User: Which surface of the PAAR repeat-containing protein from Burkholderiaceae does this nanobody cover?

Target: MDRRFILKDDKTTHNGVVLDGIVGSSFDGRPLAYLGAPVSCHTCNTQGIIVSDGSPHTMSVMGKQVALENDLCQCKCEPLPKLVASQTMGSLTA

Starting nanobody: QVQLVESGGGLVQPGGSLRLSCAASGFTFSDYNMNWVRQPPGKGLEWVSDILRKVNLKTYADSVEGRFTIIRDNDKKMVYLQMTSLKTEDTAVYYCARGPTTGILGPNLEELSYEGQGTQVTVSS

Computed backbone of the complex, before any changes:
Amino acid sequence: MDRRFILKDDKTTHNGVVLDGIVGSSFDGRPLAYLGAPVSCHTCNTQGIIVSDGSPHTMSVMGKQVALENDLCQCKCEPLPKLVASQTMGSLTA
Amino acid sequence: QVQLVESGGGLVQPGGSLRLSCAASGFTFSDYNMNWVRQPPGKGLEWVSDILRKVNLKTYADSVEGRFTIIRDNDKKMVYLQMTSLKTEDTAVYYCARGPTTGILGPNLEELSYEGQGTQVTVSS
Repeated sequence: MDRRFILKDDKTTHNGVVLDGIVGSSFDGRPLAYLGAPVSCHTCNTQGIIVSDGSPHTMSVMGKQVALENDLCQCKCEPLPKLVASQTMGSLTA
Repeated sequence: QVQLVESGGGLVQPGGSLRLSCAASGFTFSDYNMNWVRQPPGKGLEWVSDILRKVNLKTYADSVEGRFTIIRDNDKKMVYLQMTSLKTEDTAVYYCARGPTTGILGPNLEELSYEGQGTQVTVSS
């Protein structure tokens, strides 16, 4: 199953925003997001981080694991928000 | 057999631009990450940039970010390095290098395969 990689400024299912990306990376001029990147969550009004959905993450850029669509925002929401990819051109088969 | 042929180097003034080319043959080009690496005079190899297999995802060393652009053309089996705002510190022999088939990008000179003779870039006033 193909999973699109997440970029800085991508959203969550709860209208959160990915706040940071990998320095030195570029996809269409935007940095890639990574596991551990900060995410603002406007539903529970907390700042969370990107965590794995439990599946393998084999792509690494500049020593950081790349965040994929449907990875989770670890914040105070239940269920945790899922990351939503803004781009359709780049993915990995998981 | 694997071949990588670099070209496009030359003498340029600071602030100038150059585009390096790398022609690849002898392997399934689109399956491999591709890299540019440079060797300044009297120094070791320095990683410059890479580009992921199949898709247009790129990474750059801090020293060149914002000034250099790596480009691949899978149909023509070509890799380019578009260099702008060149500095005297960019003087080096530039090599095209075949990287791994993985989704791992960033500085890792040990996994690169070097087949070409390189192309000289000299930035001097």

Expert: The modelled site spans strands and loops, taking in target residues F5, G24 to D28, L32, T58 to M62 and M89 to L92. Every structure and outcome here is computed rather than measured. Numbering runs sequentially along each chain, without an antibody scheme.

User: What does L57F do in the binder's CDR2?

Expert: The starting design has no reliable placement on the target, so the contacts of L57 are unknown. The change is expected to hurt. The variant cannot be placed reliably either, leaving the reason open.

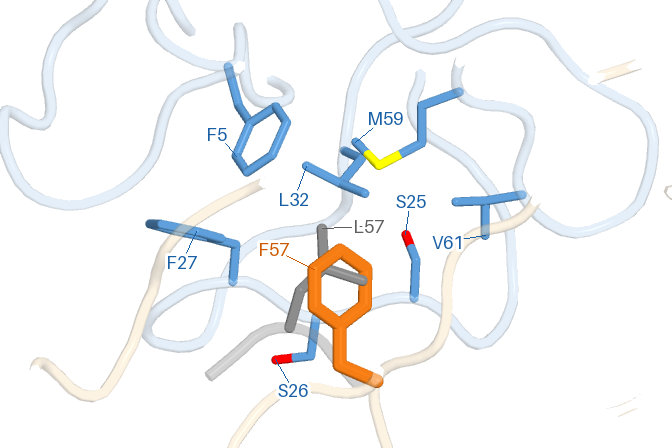
Binder change L57F near target F5, F27 and L32, with the old side chain gray, the new one orange and target residues blue. Throughout, dashed lines are the polar contacts of just the one model drawn; only those that persist from model to model count as bonds in the text.

User: And L105V, in CDR3?

Expert: L105 likewise has no known partners. This variant underperforms the start in silico, and its uncertain pose offers no explanation.

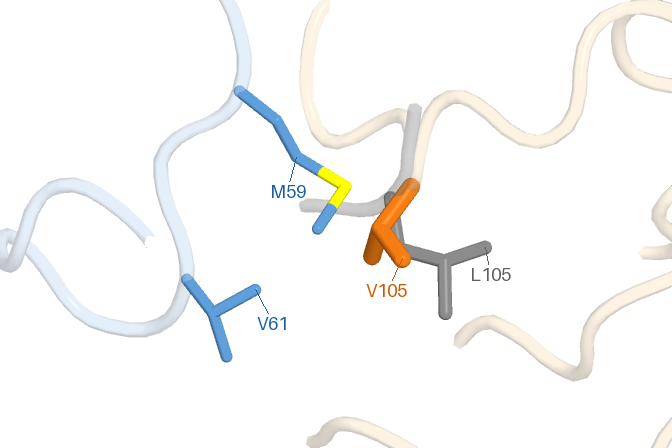
L105V near target M59 and V61, with the old binder laid onto the new pose.

User: What about G103I with P107Q in the same loop?

Expert: These replace a flexible glycine and a rigid proline, neither with established contacts. The predicted effect is negative. The pose stays unresolved, and the two changes cannot be judged separately.

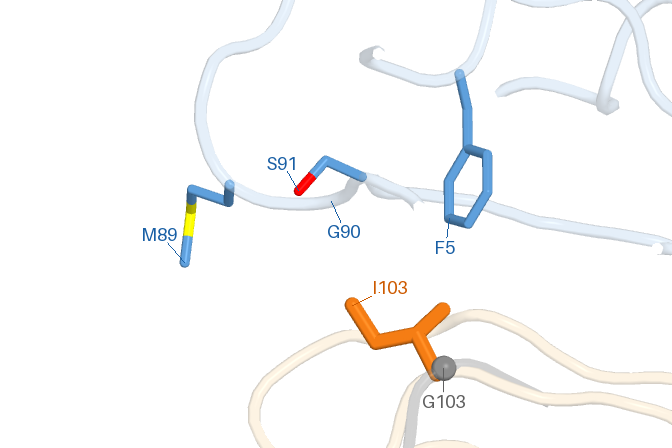
G103I near target F5, M89 and S91, with the old binder laid onto the new pose.

User: Suppose V55T accompanies L57F?

Expert: What either CDR2 residue touches at the start is unclear. Together the changes are expected to hurt, and again no dependable interface emerges to show why.

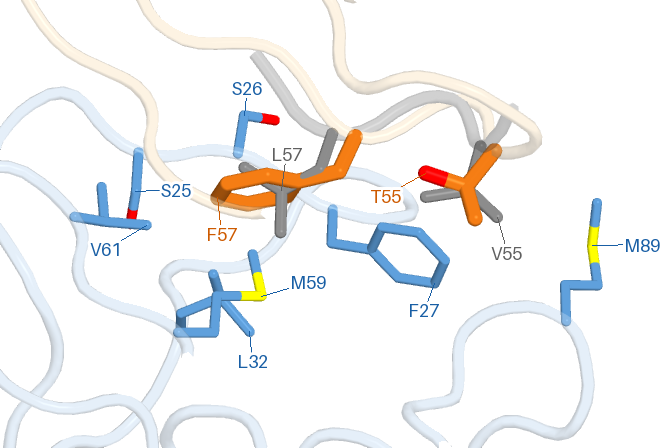
V55T and L57F near target F27, L32 and M89.

User: How does T59Q fare?

Expert: Binder T59 lies just past CDR2, with no assignable contacts. The longer glutamine underperforms in silico, with a placement too doubtful to interpret.

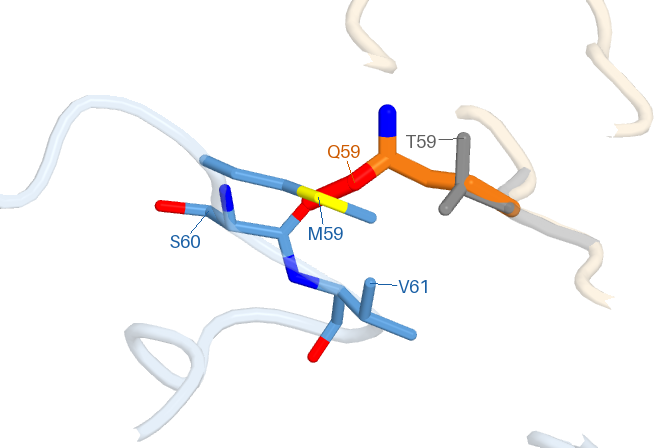
T59Q near target M59, S60 and V61, with the old binder laid onto the new pose.

User: What happens with L52I?

Expert: This moves the branch point of a CDR2 side chain whose partners are unknown. The predicted effect is negative, with no trustworthy pose to explain it. The start remains the working design.

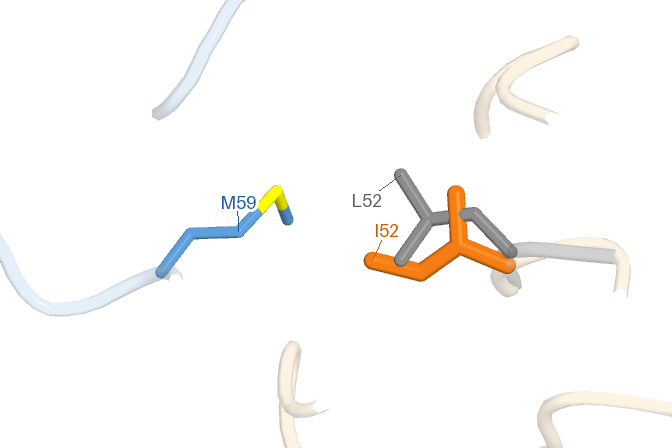
L52I beside target M59.

User: And L52W?

Expert: The same leucine becomes a large aromatic residue. This is expected to help greatly. The nanobody now takes a defined pose, with W52 against target F5, M59 and L92. The broad indole probably bridges hydrophobic groups that leucine and isoleucine cannot span. L52W enters the working design.

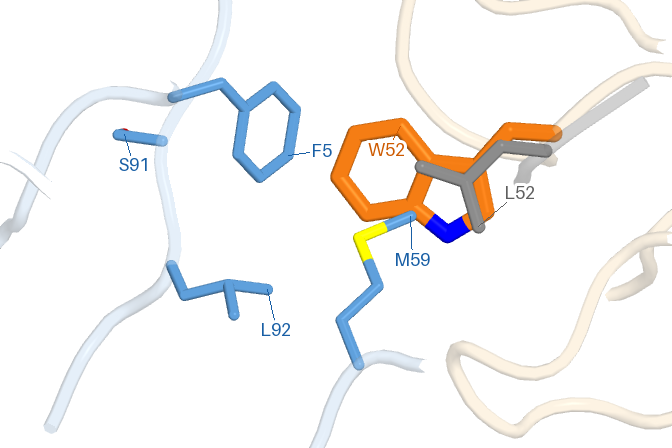
L52W among target F5, M59, S91 and L92.

User: With that in place, what does L105N do?

Expert: Binder L105 rests against target V61 and forms backbone-to-backbone hydrogen bonds with S60 and M62. The variant underperforms by a wide margin in silico and loses its defined pose. Asparagine could make the same backbone bonds, which suggests that a nonpolar side chain helps hold this pairing in place.

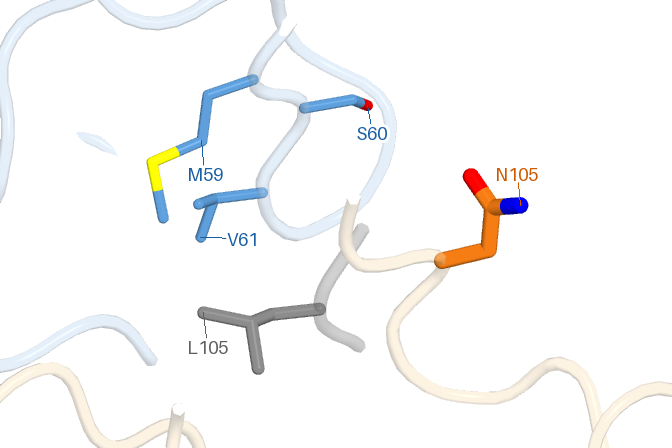
L105N near target M59, S60 and V61, with the variant laid onto the earlier design's pose.

User: What about L57F plus T59F?

Expert: Binder L57 touches target F27, L32 and M59, while binder T59 meets target S25 and M62. The predicted effect is strongly negative, and no reliable pose remains. Two added rings may crowd the interface, though neither can be blamed individually.

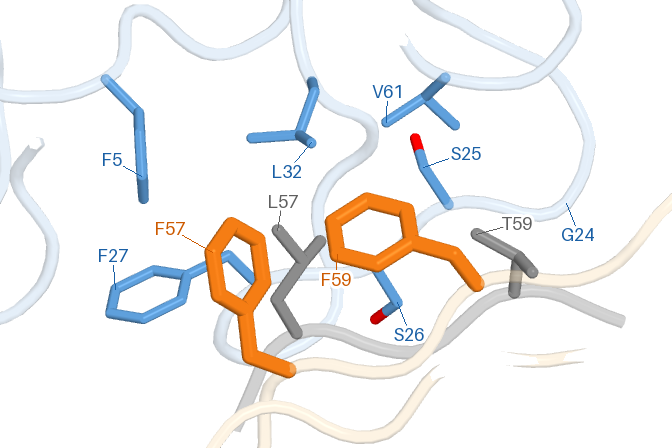
L57F and T59F near target S25, F27 and L32.

User: How do W52G and I104K fare together?

Expert: W52 contacts target F5, M59 and L92, whereas I104 in CDR3 only grazes target S60. The pair is expected to hurt badly. G52 makes no consistent contact and K104 still just brushes S60, although binder L57 picks up target F5. Losing the indole is the likely cause, given the effect of L52W alone, but the lysine may contribute.

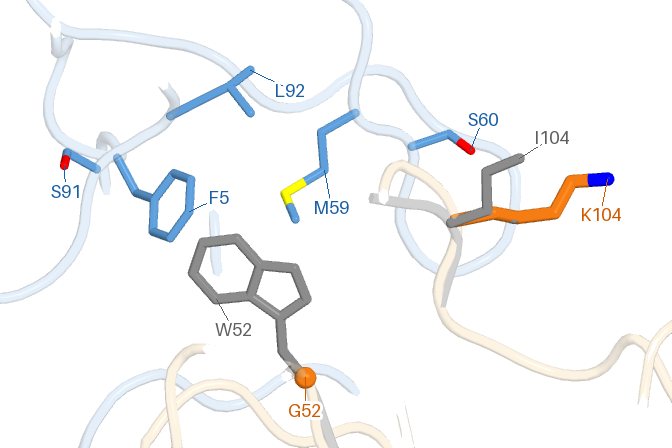
W52G and I104K with target F5, M59, S60 and L92.

User: What follows from N56R with L105M?

Expert: N56 in CDR2 hydrogen-bonds to target D28, including backbone to backbone. L105 touches target V61 and pairs with the backbone of S60 and M62. This variant outperforms the working design in silico, so both changes carry forward.

R56 forms a salt bridge with D28 and lies against target F27, D28 and M89. M105 keeps both backbone bonds and leans on target M59. Arginine plausibly suits an acidic residue with nonpolar neighbours, and methionine preserves hydrophobic character, but their separate contributions are unknown.

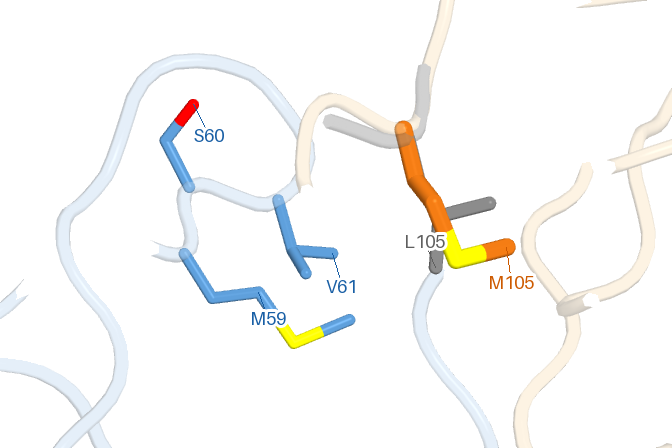
L105M beside target M59, S60 and V61.

User: And L57V with G106W?

Expert: Binder L57 now contacts target L32 and M59, and G106 in CDR3 hardly reaches target M62. The predicted effect is large and negative, and the placement becomes uncertain. Valine may be too short for its patch, or tryptophan may not fit where glycine sits.

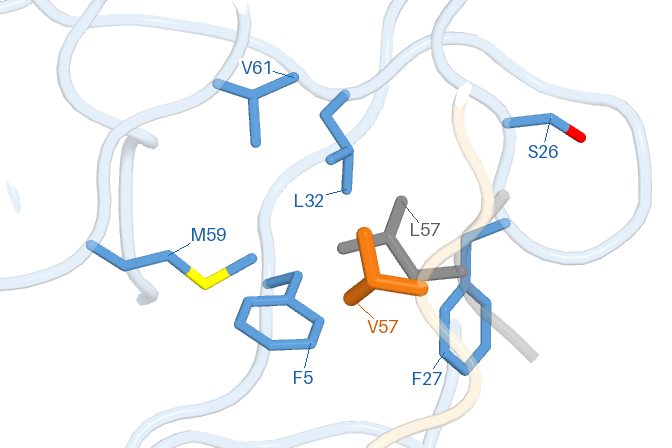
L57V near target F27, L32 and M59.

User: What does G103F do?

Expert: Binder G103 makes only a backbone hydrogen bond with target S60. The variant far outperforms the working design in silico and replaces it. F103 retains that bond and adds packing against target T58 and M59, while binder L57 gains target F5 and F27. The ring probably covers surface that glycine leaves bare and may help seat CDR2. The earlier G103I is no clean comparison, since it comes with P107Q and without W52.

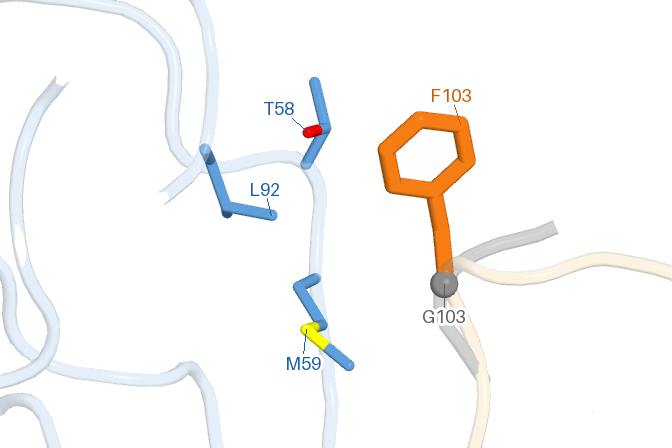
G103F beside target T58, M59 and L92.

User: What about L57M together with F103D?

Expert: L57 sits against target F5, F27 and L32, and F103 against target T58 and M59. These changes are expected to hurt. M57 keeps its partners and adds M59, while D103 retains M59 and the S60 backbone bond but loses T58. Binder W52 trades target G90 for M59, and binder M105 loses M59. A charge beside that methionine may be unfavorable, though L57M could share the blame.

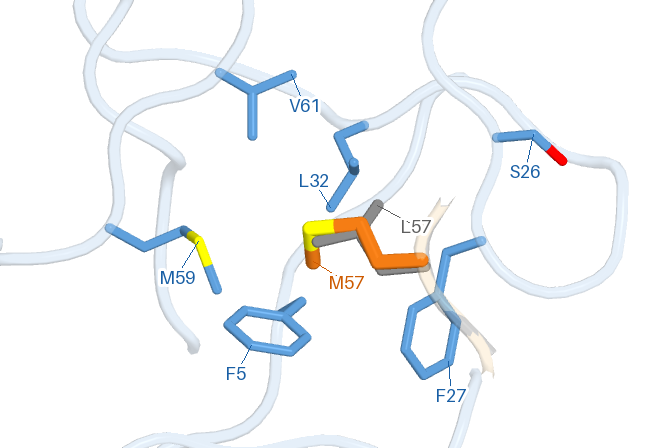
L57M among target F5, F27, L32 and M59.

User: And if F103D is paired with M105L?

Expert: F103 covers target T58 and M59, and M105 touches target M59 and V61. This variant underperforms in silico. Both positions keep their backbone bonds, but D103 loses T58 and L105 loses M59. Elsewhere, binder R56 loses its backbone bond to target D28, and binder T59 leaves target S25. W52 again swaps G90 for M59, and L57 gains target M59 and V61. The shared F103D points to the missing ring or added charge, although neither variant isolates it.

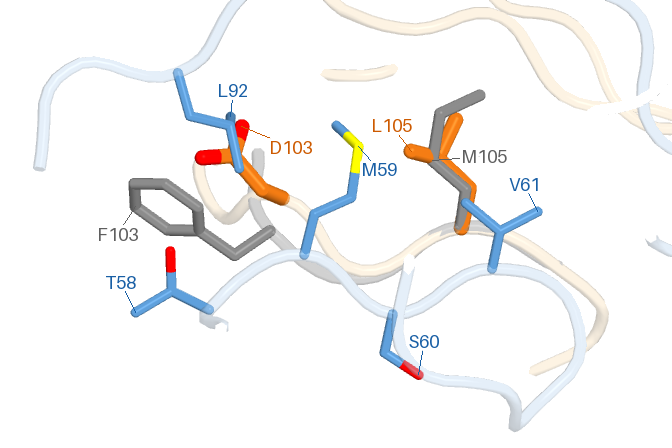
F103D and M105L near target T58, M59, S60 and V61.

User: How does F103Y compare?

Expert: It adds a hydroxyl to the ring lying on target T58 and M59. The predicted effect is roughly neutral, so the working design keeps F103. Y103 makes the same contacts, including the S60 backbone bond, suggesting that the ring matters and the hydroxyl adds little.

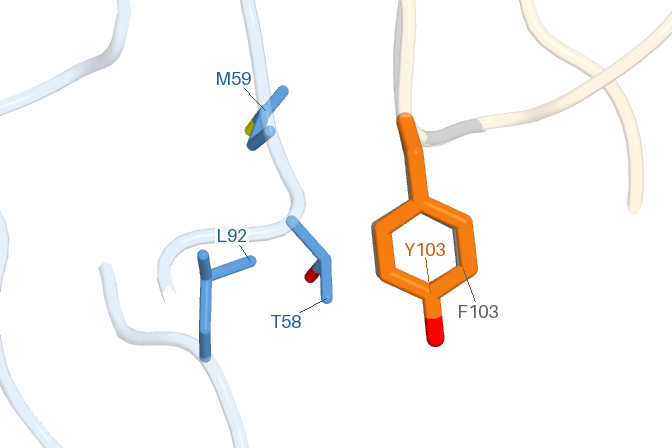
F103Y beside target T58, M59 and L92.

User: Which design is best overall?

Expert: The one carrying L52W, N56R, G103F and L105M, which far outperforms the start in silico and has a confidently predicted interface.

Its sequence: QVQLVESGGGLVQPGGSLRLSCAASGFTFSDYNMNWVRQPPGKGLEWVSDIWRKVRLKTYADSVEGRFTIIRDNDKKMVYLQMTSLKTEDTAVYYCARGPTTFIMGPNLEELSYEGQGTQVTVSS

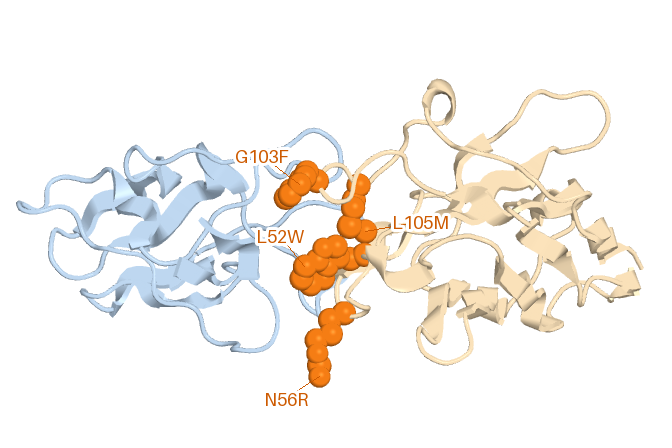
The final complex, with the target pale blue, the binder pale orange and side chains that differ from the start as orange spheres.

User: So what does this target want from a binder?

Expert: The predictions favor hydrophobic packing around two stretches of backbone pairing. In one, binder R56, K58 and Y60 bond to target D28, S26 and G24, respectively. In the other, binder F103 bonds to target S60, and M105 to S60 and M62. Binder W47, T59 and P107 also gather around target M62.

The clearest preferences are tryptophan at 52, which meets target F5 and G90 in the final model, and phenylalanine or tyrosine at 103, over target T58 and M59. Arginine at 56, salt-bridged to D28, and methionine at 105, against M59 and V61, are favored as a pair. Leucine at 57 fits target F5, F27 and L32, and no variant replacing it comes out ahead.

The predictions argue against smaller side chains at 52 and polar asparagine at 105. On the weaker evidence of combined changes, they also disfavor aspartate at 103 and bulky rings at binder positions 59 and 106.